Interviewer: The target is a histidine kinase/HSP90-like ATPase domain-containing protein from Bradyrhizobium.

Target sequence, possibly a single domain: MCLSVDEQIEADAFVSYWNGVSEQTLEAALARPVHQCVEADLFDGCGGGPDIGRLSADRLSLVVTTRSAYRHSVVKTFVDALRTRLPLTEDLRIRIYSAAQEALMNAVLHGNLRIDGGLRGSLDGLIAAQSIIESKLDSPEIGGAAIRIDAAWTASEVEVTIRDSGDGYDYSGVRPAAEDGASGRGLEILQVFSDRVTVLNGGTTVRLEFQR

Starting minibinder: PSLLERLFDIKKNEEGTKAVFIGKDGRPTIYVDFTKEPDKDQYMKHKQAAVAKGDQEMWNVLHLLFS

The two are predicted to dock like this:
């Protein structure tokens, strides 16, 4: 038992569940004083679900299905919620949003959906890739897989971490990108907006750091 | 219809090596040459515009076209 009854009651006040319906309901689910929001479809009905983790006023967490990460503006809503908790200049907000959205889409497409990059060399290949994306998103197992978005901040920095539940995306480009479908482009784009990018856990986690 | 076909009227050359994606609902027109590396400046420009509008579907398509 990691928490006393009193600690569990206080933790419940800071944890919300999102019904997955709309950005408006997500905005409400992320409203202060929430420290962590979990999409309800990730709840298995026996009190189990994604790990609650550390809850504190200098952190914000969102855990969603892959399907919702693709179909809803979850990063935009998350960064809007972040802005109610700490002052963000418009430039910093756009940089965080742009980097986190790129990282989220990498986690969706390459992490959990494992979409082959080789299909994007032609119009017909792009149309096929989109059809495969939609089919996998509709799968309960694949589309229901979790993605976690975490923010933590200090007076001088904001850190955003995106974690998927896949086998790991290779950001390094050690092999020719065409053969593995991996490219250095995803990391380059993240580095344009972020002050620092760190790839962790064999490529299932990316950490984005921003100076305040 | 696919996300691409919902957002664009699509025209291609005879060989299928180039396409123009004519944006619907005020979206831009995007030119793609599948035989060349994606145009980084075009991607960043359109991505930033999609951010400003909160257009998640456009963002998803830009990622597909240019990543």
């Amino acid at each position: 038992m990691c928490l006393s009854v009193d600690e569990q009651i206080e933790a419940d006040a800071f944890v919300s569940y999102w019904n997955g319906v709309s950005e408006q309901t997500l905005e409400a689910a992320l409203a202060r004083p929430v420290h962590q929001c979990v999409e309800a479809d990730l709840f298995d009905g026996c009190g189990g679900g994604p790990d609650i983790g550390r809850l504190s006023a200098d952190r914000l967490s969102l855990v969603v299905t892959t399907r919702s990460a693709y179909r809803h503006s979850v990063v935009k809503t998350f960064v809007d919620a972040l802005r109610t908790r700490l002052p963000l200049t418009e430039d910093l907000r756009i940089r965080i949003y742009s980097a986190a959205q790129e990282a989220l889409m990498n986690a969706v497409l390459h992490g959990n959906l494992r979409i082959d990059g080789g299909l994007r060399g032609s119009l017909d290949g792009l149309i096929a890739a989109q059809s495969i994306i939609e089919s996998k998103l509709d799968s309960p197992e694949i589309g229901g897989a979790a993605i976690r978005i975490d923010a933590a901040w200090t007076a001088s920095e904001v850190e955003v971490t995106i974690r998927d539940s896949g086998d790991g995306y290779d950001y390094s480009g050690v092999r020719p990108a065409a053969e593995d479908g991996a490219s250095g482009r995803g990391l380059e784009i993240l580095q344009v907006f972020s002050d620092r990018v760190t790839v962790l856990n064999g490529g299932t986690t990316v950490r984005l750091e921003f100076q305040r | 219809p696919s996300l691409l076909e919902r957002l664009f009227d699509i025209k291609k050359n005879e060989e299928g090596t180039k396409a123009v994606f004519i944006g619907k609902d005020g979206r831009p027109t995007i030119y793609v040459d599948f035989t060349k590396e994606p145009d980084k400046d075009q991607y960043m420009k359109h991505k930033q515009a999609a951010v400003a509008k909160g257009d998640q579907e456009m963002w998803n398509v830009l990622h597909l076209l240019f990543s």

Designer: Every structure and binding outcome here comes from computation rather than experiment.

Interviewer: The first variant swaps binder lysine 12 to glutamate, in strand 1, where the lysine only grazes target Leu123. What happens?

Designer: Predicted affinity is higher, so this becomes the template, the best design so far and the base for further swaps. Glu12 rests against Leu123, and binder Leu65 gains contact with target Leu126. A closer fit to these leucines may help.

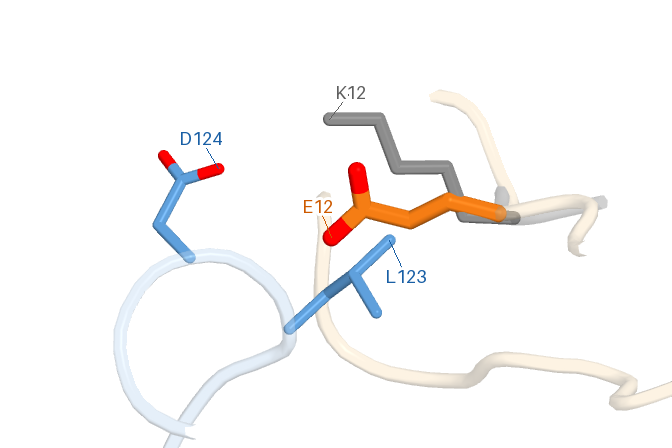
Lysine 12 to glutamate near target Leu123 and Asp124, with the old side chain gray, the new one orange and target residues blue. Here and below, any dashes link polar atoms that lie close in one sampled model; some don't hold up in repeat predictions, and the text doesn't count them.

Interviewer: What about two loop swaps, phenylalanine 34 to leucine and serine 67 to glutamine? Phe34 covers target Gly121, Ser122, Leu123 and Leu126, while Ser67 hydrogen-bonds to target Glu102 and, through its backbone, Arg120.

Designer: The pair is computed to be unfavorable. Leu34 reaches only Ser122 and Leu123, and Gln67 trades Glu102 for target His110. Reduced coverage at 34 is a plausible cause, though this variant cannot separate the swaps.

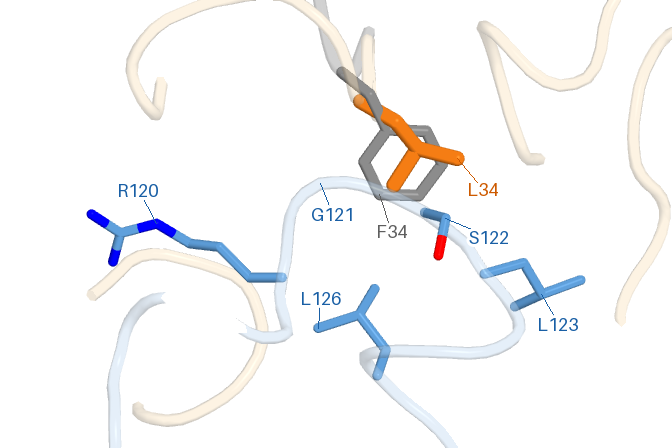
Phenylalanine 34 to leucine beside target Gly121, Ser122, Leu123 and Leu126.

Interviewer: Next come tyrosine 43 to arginine in helix 2 and leucine 64 to phenylalanine in helix 3. Tyr43 hydrogen-bonds to target Glu102 and touches Ile189; Leu64 meets target Leu126.

Designer: Predicted affinity is lower than the template's. Arg43 keeps Ile189 but loses the hydrogen bond, while Phe64 adds target Ile115, Arg120 and Ala129. The lost bond or crowding by the new ring could be responsible.

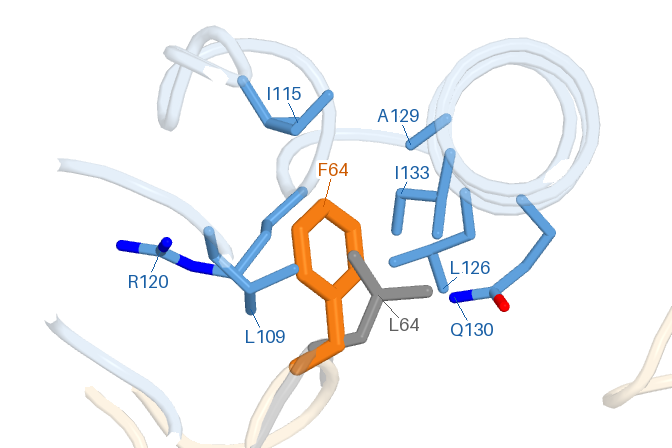
Leucine 64 to phenylalanine among target Ile115, Arg120, Leu126 and Ala129.

Interviewer: And glutamate 12 to tyrosine, where the template's glutamate lies against target Leu123?

Designer: Predicted affinity is far lower, so Glu12 stays. Tyrosine also touches Leu123, leaving the drop unexplained by contacts. The site may tolerate a bulky ring poorly.

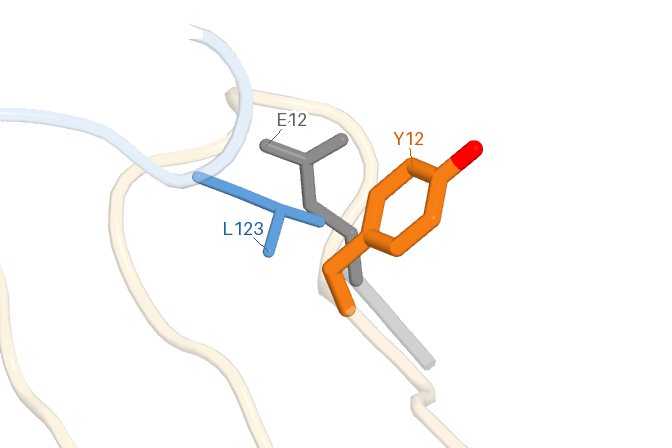
Glutamate 12 to tyrosine next to target Leu123.

Interviewer: How about phenylalanine 34 to tyrosine with glutamine 48 to arginine? Phe34 covers the target's Leu123 patch, and Gln48, in helix 2, just brushes target Phe193.

Designer: Together they are computed to be unfavorable. Tyr34 hydrogen-bonds to the Leu123 backbone instead of nestling against that residue, and Arg48 leans on Phe193. A hydroxyl may be costly in this greasy patch, but the arginine could also contribute.

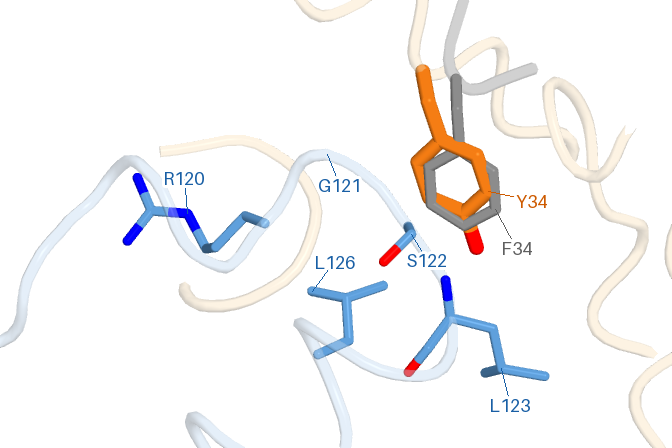
Phenylalanine 34 to tyrosine with target Gly121, Ser122, Leu123 and Leu126.

Interviewer: What does serine 67 to glutamine do alone, given the serine's bonds to target Glu102 and Arg120?

Designer: Predicted affinity is about the same, and the template stands. Gln67 makes only glancing contacts, so those bonds seem dispensable. This points to Leu34 as the likely problem in the earlier pair.

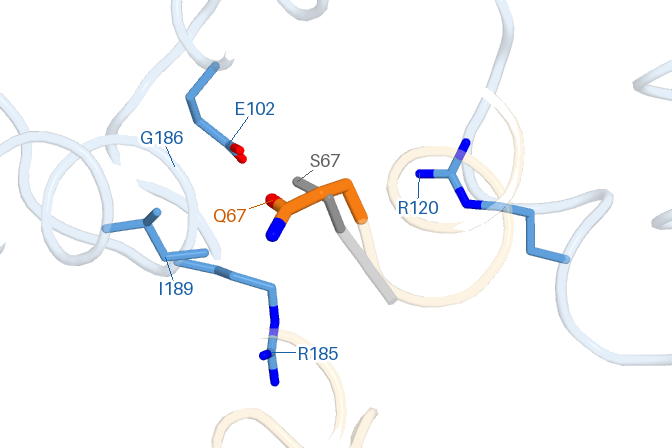
Serine 67 to glutamine near target Glu102, Arg120, Arg185 and Ile189.

Interviewer: Binder loop residue Glu37 forms a salt bridge with target Arg185. What follows from glutamate 37 to aspartate?

Designer: The swap is computed to be neutral and is not kept. The shorter Asp37 loses the bridge and merely skims target Gly181. Perhaps competition from water makes that bridge worth little.

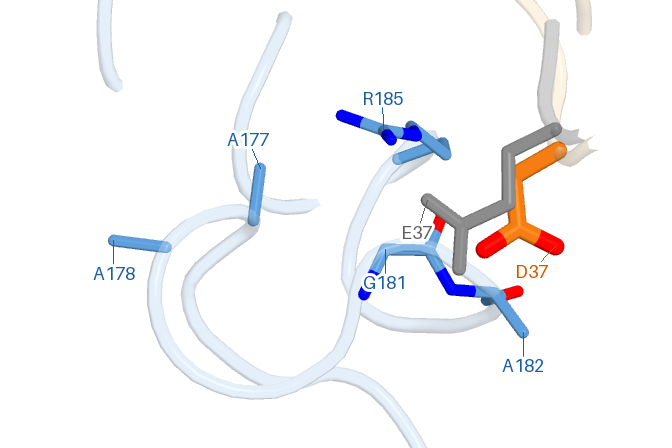
Glutamate 37 to aspartate near target Gly181 and Arg185.

Interviewer: What about phenylalanine 34 to asparagine, where the ring lies over target Gly121, Ser122, Leu123 and Leu126?

Designer: This is computed to be strongly unfavorable, so Phe34 stays. Asn34 gives up that coverage for a hydrogen bond to the Gly121 backbone, and binder His63 loses touch with target Leu109. A small polar side chain probably cannot replace the ring against those leucines.

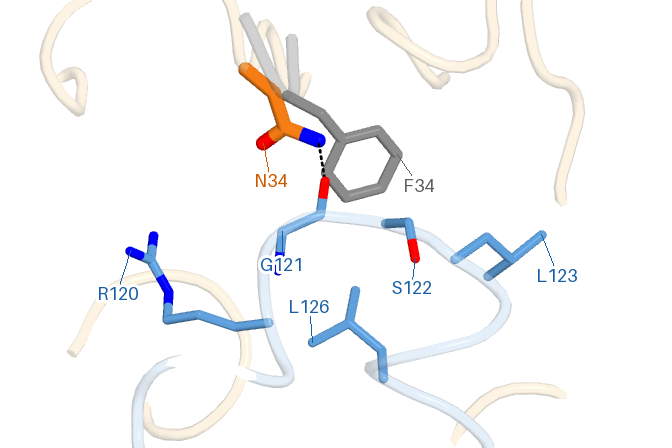
Phenylalanine 34 to asparagine near target Gly121, Ser122, Leu123 and Leu126.

Interviewer: Take lysine 40 to isoleucine in helix 2 with leucine 65 to phenylalanine in helix 3. Lys40 pairs with target Glu188, and Leu65 touches target Leu126.

Designer: Predicted affinity hardly moves, so neither is adopted. Ile40 touches Glu188 without a salt bridge, and Phe65 still meets Leu126. Both positions may be tolerant, unless their effects cancel.

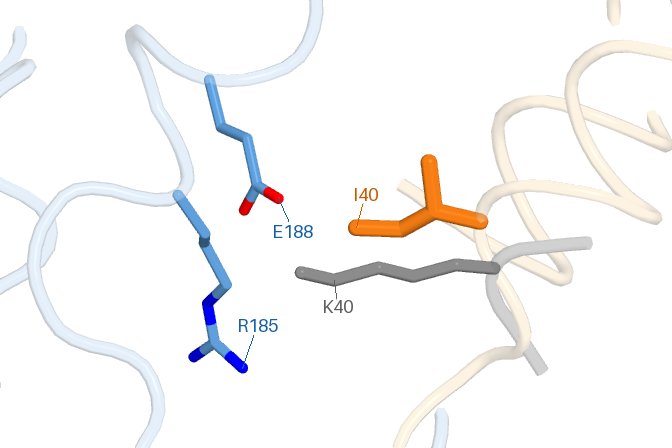
Lysine 40 to isoleucine beside target Arg185 and Glu188.

Interviewer: And glutamine 56 to tyrosine, in helix 3? The glutamine sits against target His72 and Ser73.

Designer: This is computed to be about even with the template, which stays. Tyr56 keeps both neighbors and adds target Arg71, including a hydrogen bond to its backbone. That bond may only repay the cost of displacing water.

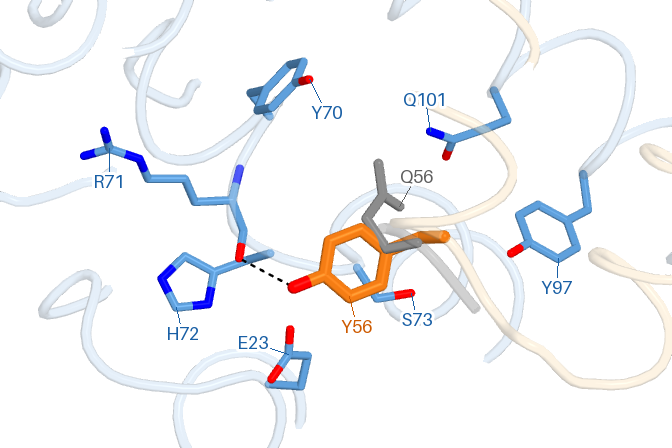
Glutamine 56 to tyrosine near target Arg71, His72 and Ser73.

Interviewer: Also in helix 3, consider asparagine 60 to tryptophan and histidine 63 to tyrosine. Asn60 touches target Tyr70 and bonds to its backbone; His63 contacts target Met105 and Leu109 and hydrogen-bonds to Asn106.

Designer: Predicted affinity is essentially unchanged, as is the template. Trp60 adds target Met105, Val108 and Leu109, and Tyr63 adds a bond to target His110. However, binder Lys47 loses its salt bridge to target Glu102, so gains and losses may balance.

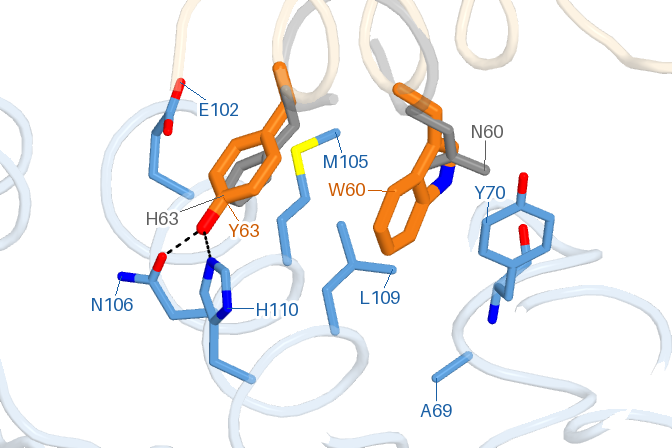
Asparagine 60 to tryptophan and histidine 63 to tyrosine among target Tyr70, Met105, Asn106, Leu109 and His110.

Interviewer: What of leucine 3 to serine in helix 1, with glycine 54 to proline in a loop? Leu3 contacts target Tyr70 and Gln130, while Gly54 scarcely reaches target Ser73, Lys76 and Tyr97.

Designer: The variant is computed to be neutral and is set aside. Ser3 bonds to Gln130 through its own backbone, and Pro54 meets Lys76. New contacts from binder Leu4 and Leu64 to Gln130 may compensate for the missing leucine.

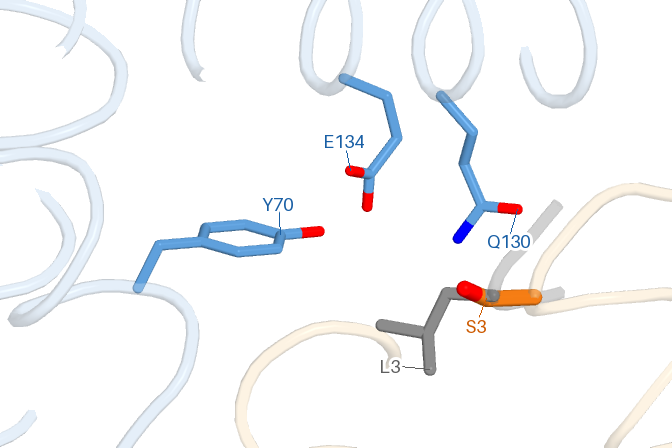
Leucine 3 to serine near target Tyr70, Gln130 and Glu134.

Interviewer: Suppose leucine 3 to lysine accompanies serine 67 to phenylalanine. Again, the leucine meets target Tyr70 and Gln130, and the serine bonds to target Glu102 and Arg120.

Designer: Here predicted affinity is lower. Lys3 gains a salt bridge to target Glu134 but leaves Tyr70; Phe67 loses both bonds and touches target Ile189. Glutamine shed those bonds harmlessly, so the ring's bulk or the lysine seems a likelier cause.

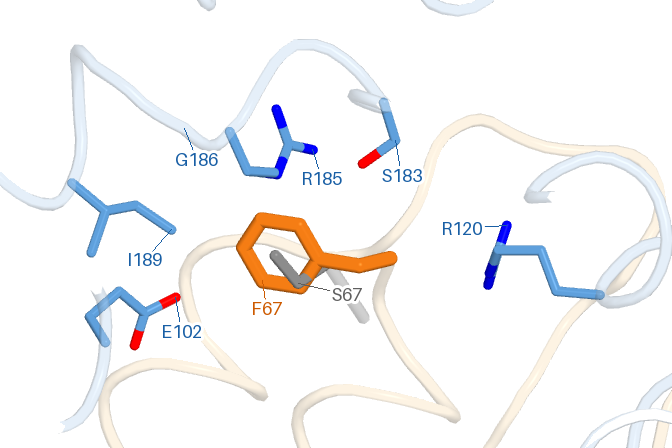
Serine 67 to phenylalanine among target Glu102, Arg120 and Ile189.

Interviewer: How do valine 51 to leucine in helix 2 and tryptophan 59 to leucine in helix 3 fare? Val51 touches target Tyr97, and Trp59 lies across target Ser98, Gln101 and Glu102.

Designer: The pair is computed to be favorable, and both join Glu12 in the template. Leu51 spans Tyr97, Ser98 and Gln101, while Leu59 keeps only Gln101. Redistributing bulk may seat the binder better on this target helix, though neither swap can be credited alone.

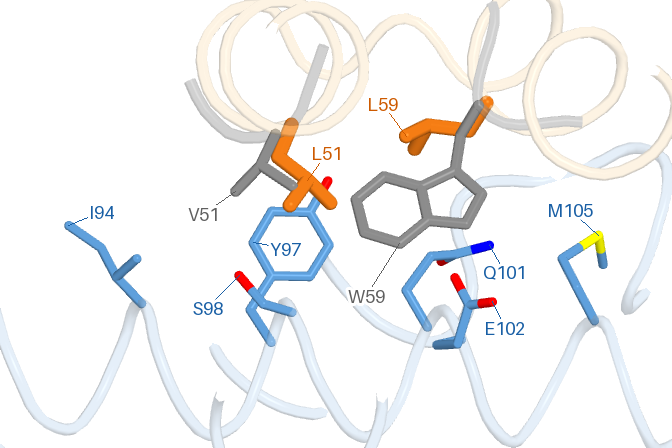
Valine 51 to leucine and tryptophan 59 to leucine along target Tyr97, Ser98, Gln101 and Glu102.

Interviewer: What about lysine 47 to threonine in helix 2? Lys47 bridges to target Glu102, and both touches target Ser98 and bonds to its backbone.

Designer: Predicted affinity roughly matches the new template's, so lysine stays. Thr47 has no lasting target contact, but binder Gln48 gains a hydrogen bond to Ser98, which may compensate.

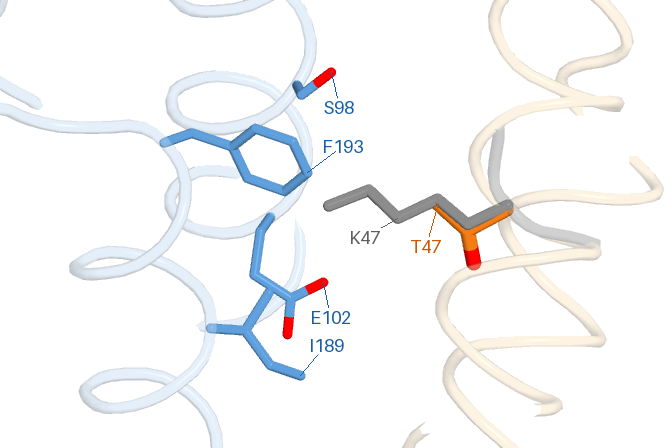
Lysine 47 to threonine near target Ser98 and Glu102.

Interviewer: And glycine 54 to aspartate, at the loop position that skims target Ser73, Lys76 and Tyr97?

Designer: It is computed to make little difference and is not carried forward. Asp54 hydrogen-bonds to Ser73 and touches Lys76, polar contacts that may be too exposed to matter.

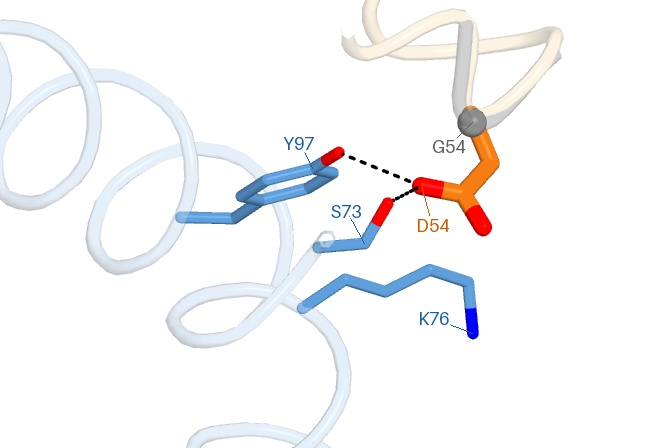
Glycine 54 to aspartate beside target Ser73, Lys76 and Tyr97.

Interviewer: Which design ranks best overall?

Designer: The one combining lysine 12 to glutamate, valine 51 to leucine and tryptophan 59 to leucine. Its predicted affinity is far higher than the starting design's, and its interface is modelled with confidence.

Final sequence: PSLLERLFDIKENEEGTKAVFIGKDGRPTIYVDFTKEPDKDQYMKHKQAALAKGDQEMLNVLHLLFS

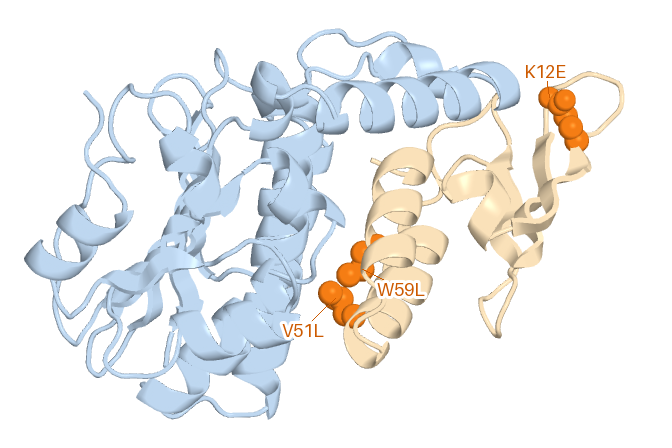
The final complex, with the target pale blue, the binder pale orange and side chains that differ from the start as orange spheres.

Interviewer: What does this target want from a binder?

Designer: The predictions favor close, largely nonpolar coverage of target Leu123 and Leu126, with binder Phe34 supported by Leu4, Ile10, Phe21, Leu64 and Leu65, and with glutamate at 12. Along target Tyr97 to Gln101, they favor leucines at binder 51 and 59 together. The best design also retains Tyr43 bonded to target Glu102 and Met44 against target Ile189, Val192 and Phe193, though neither is tested alone.

They disfavor tyrosine at 12 and asparagine at 34 most strongly. Leucine or tyrosine at 34, arginine at 43 and phenylalanine at 64 or 67 are suspect, on evidence from paired swaps. Removing salt bridges at binder 37 or 47, or adding hydrogen bonds at 54 or 56, changes little, suggesting that side-chain fit matters more to predicted affinity here than extra polar contacts.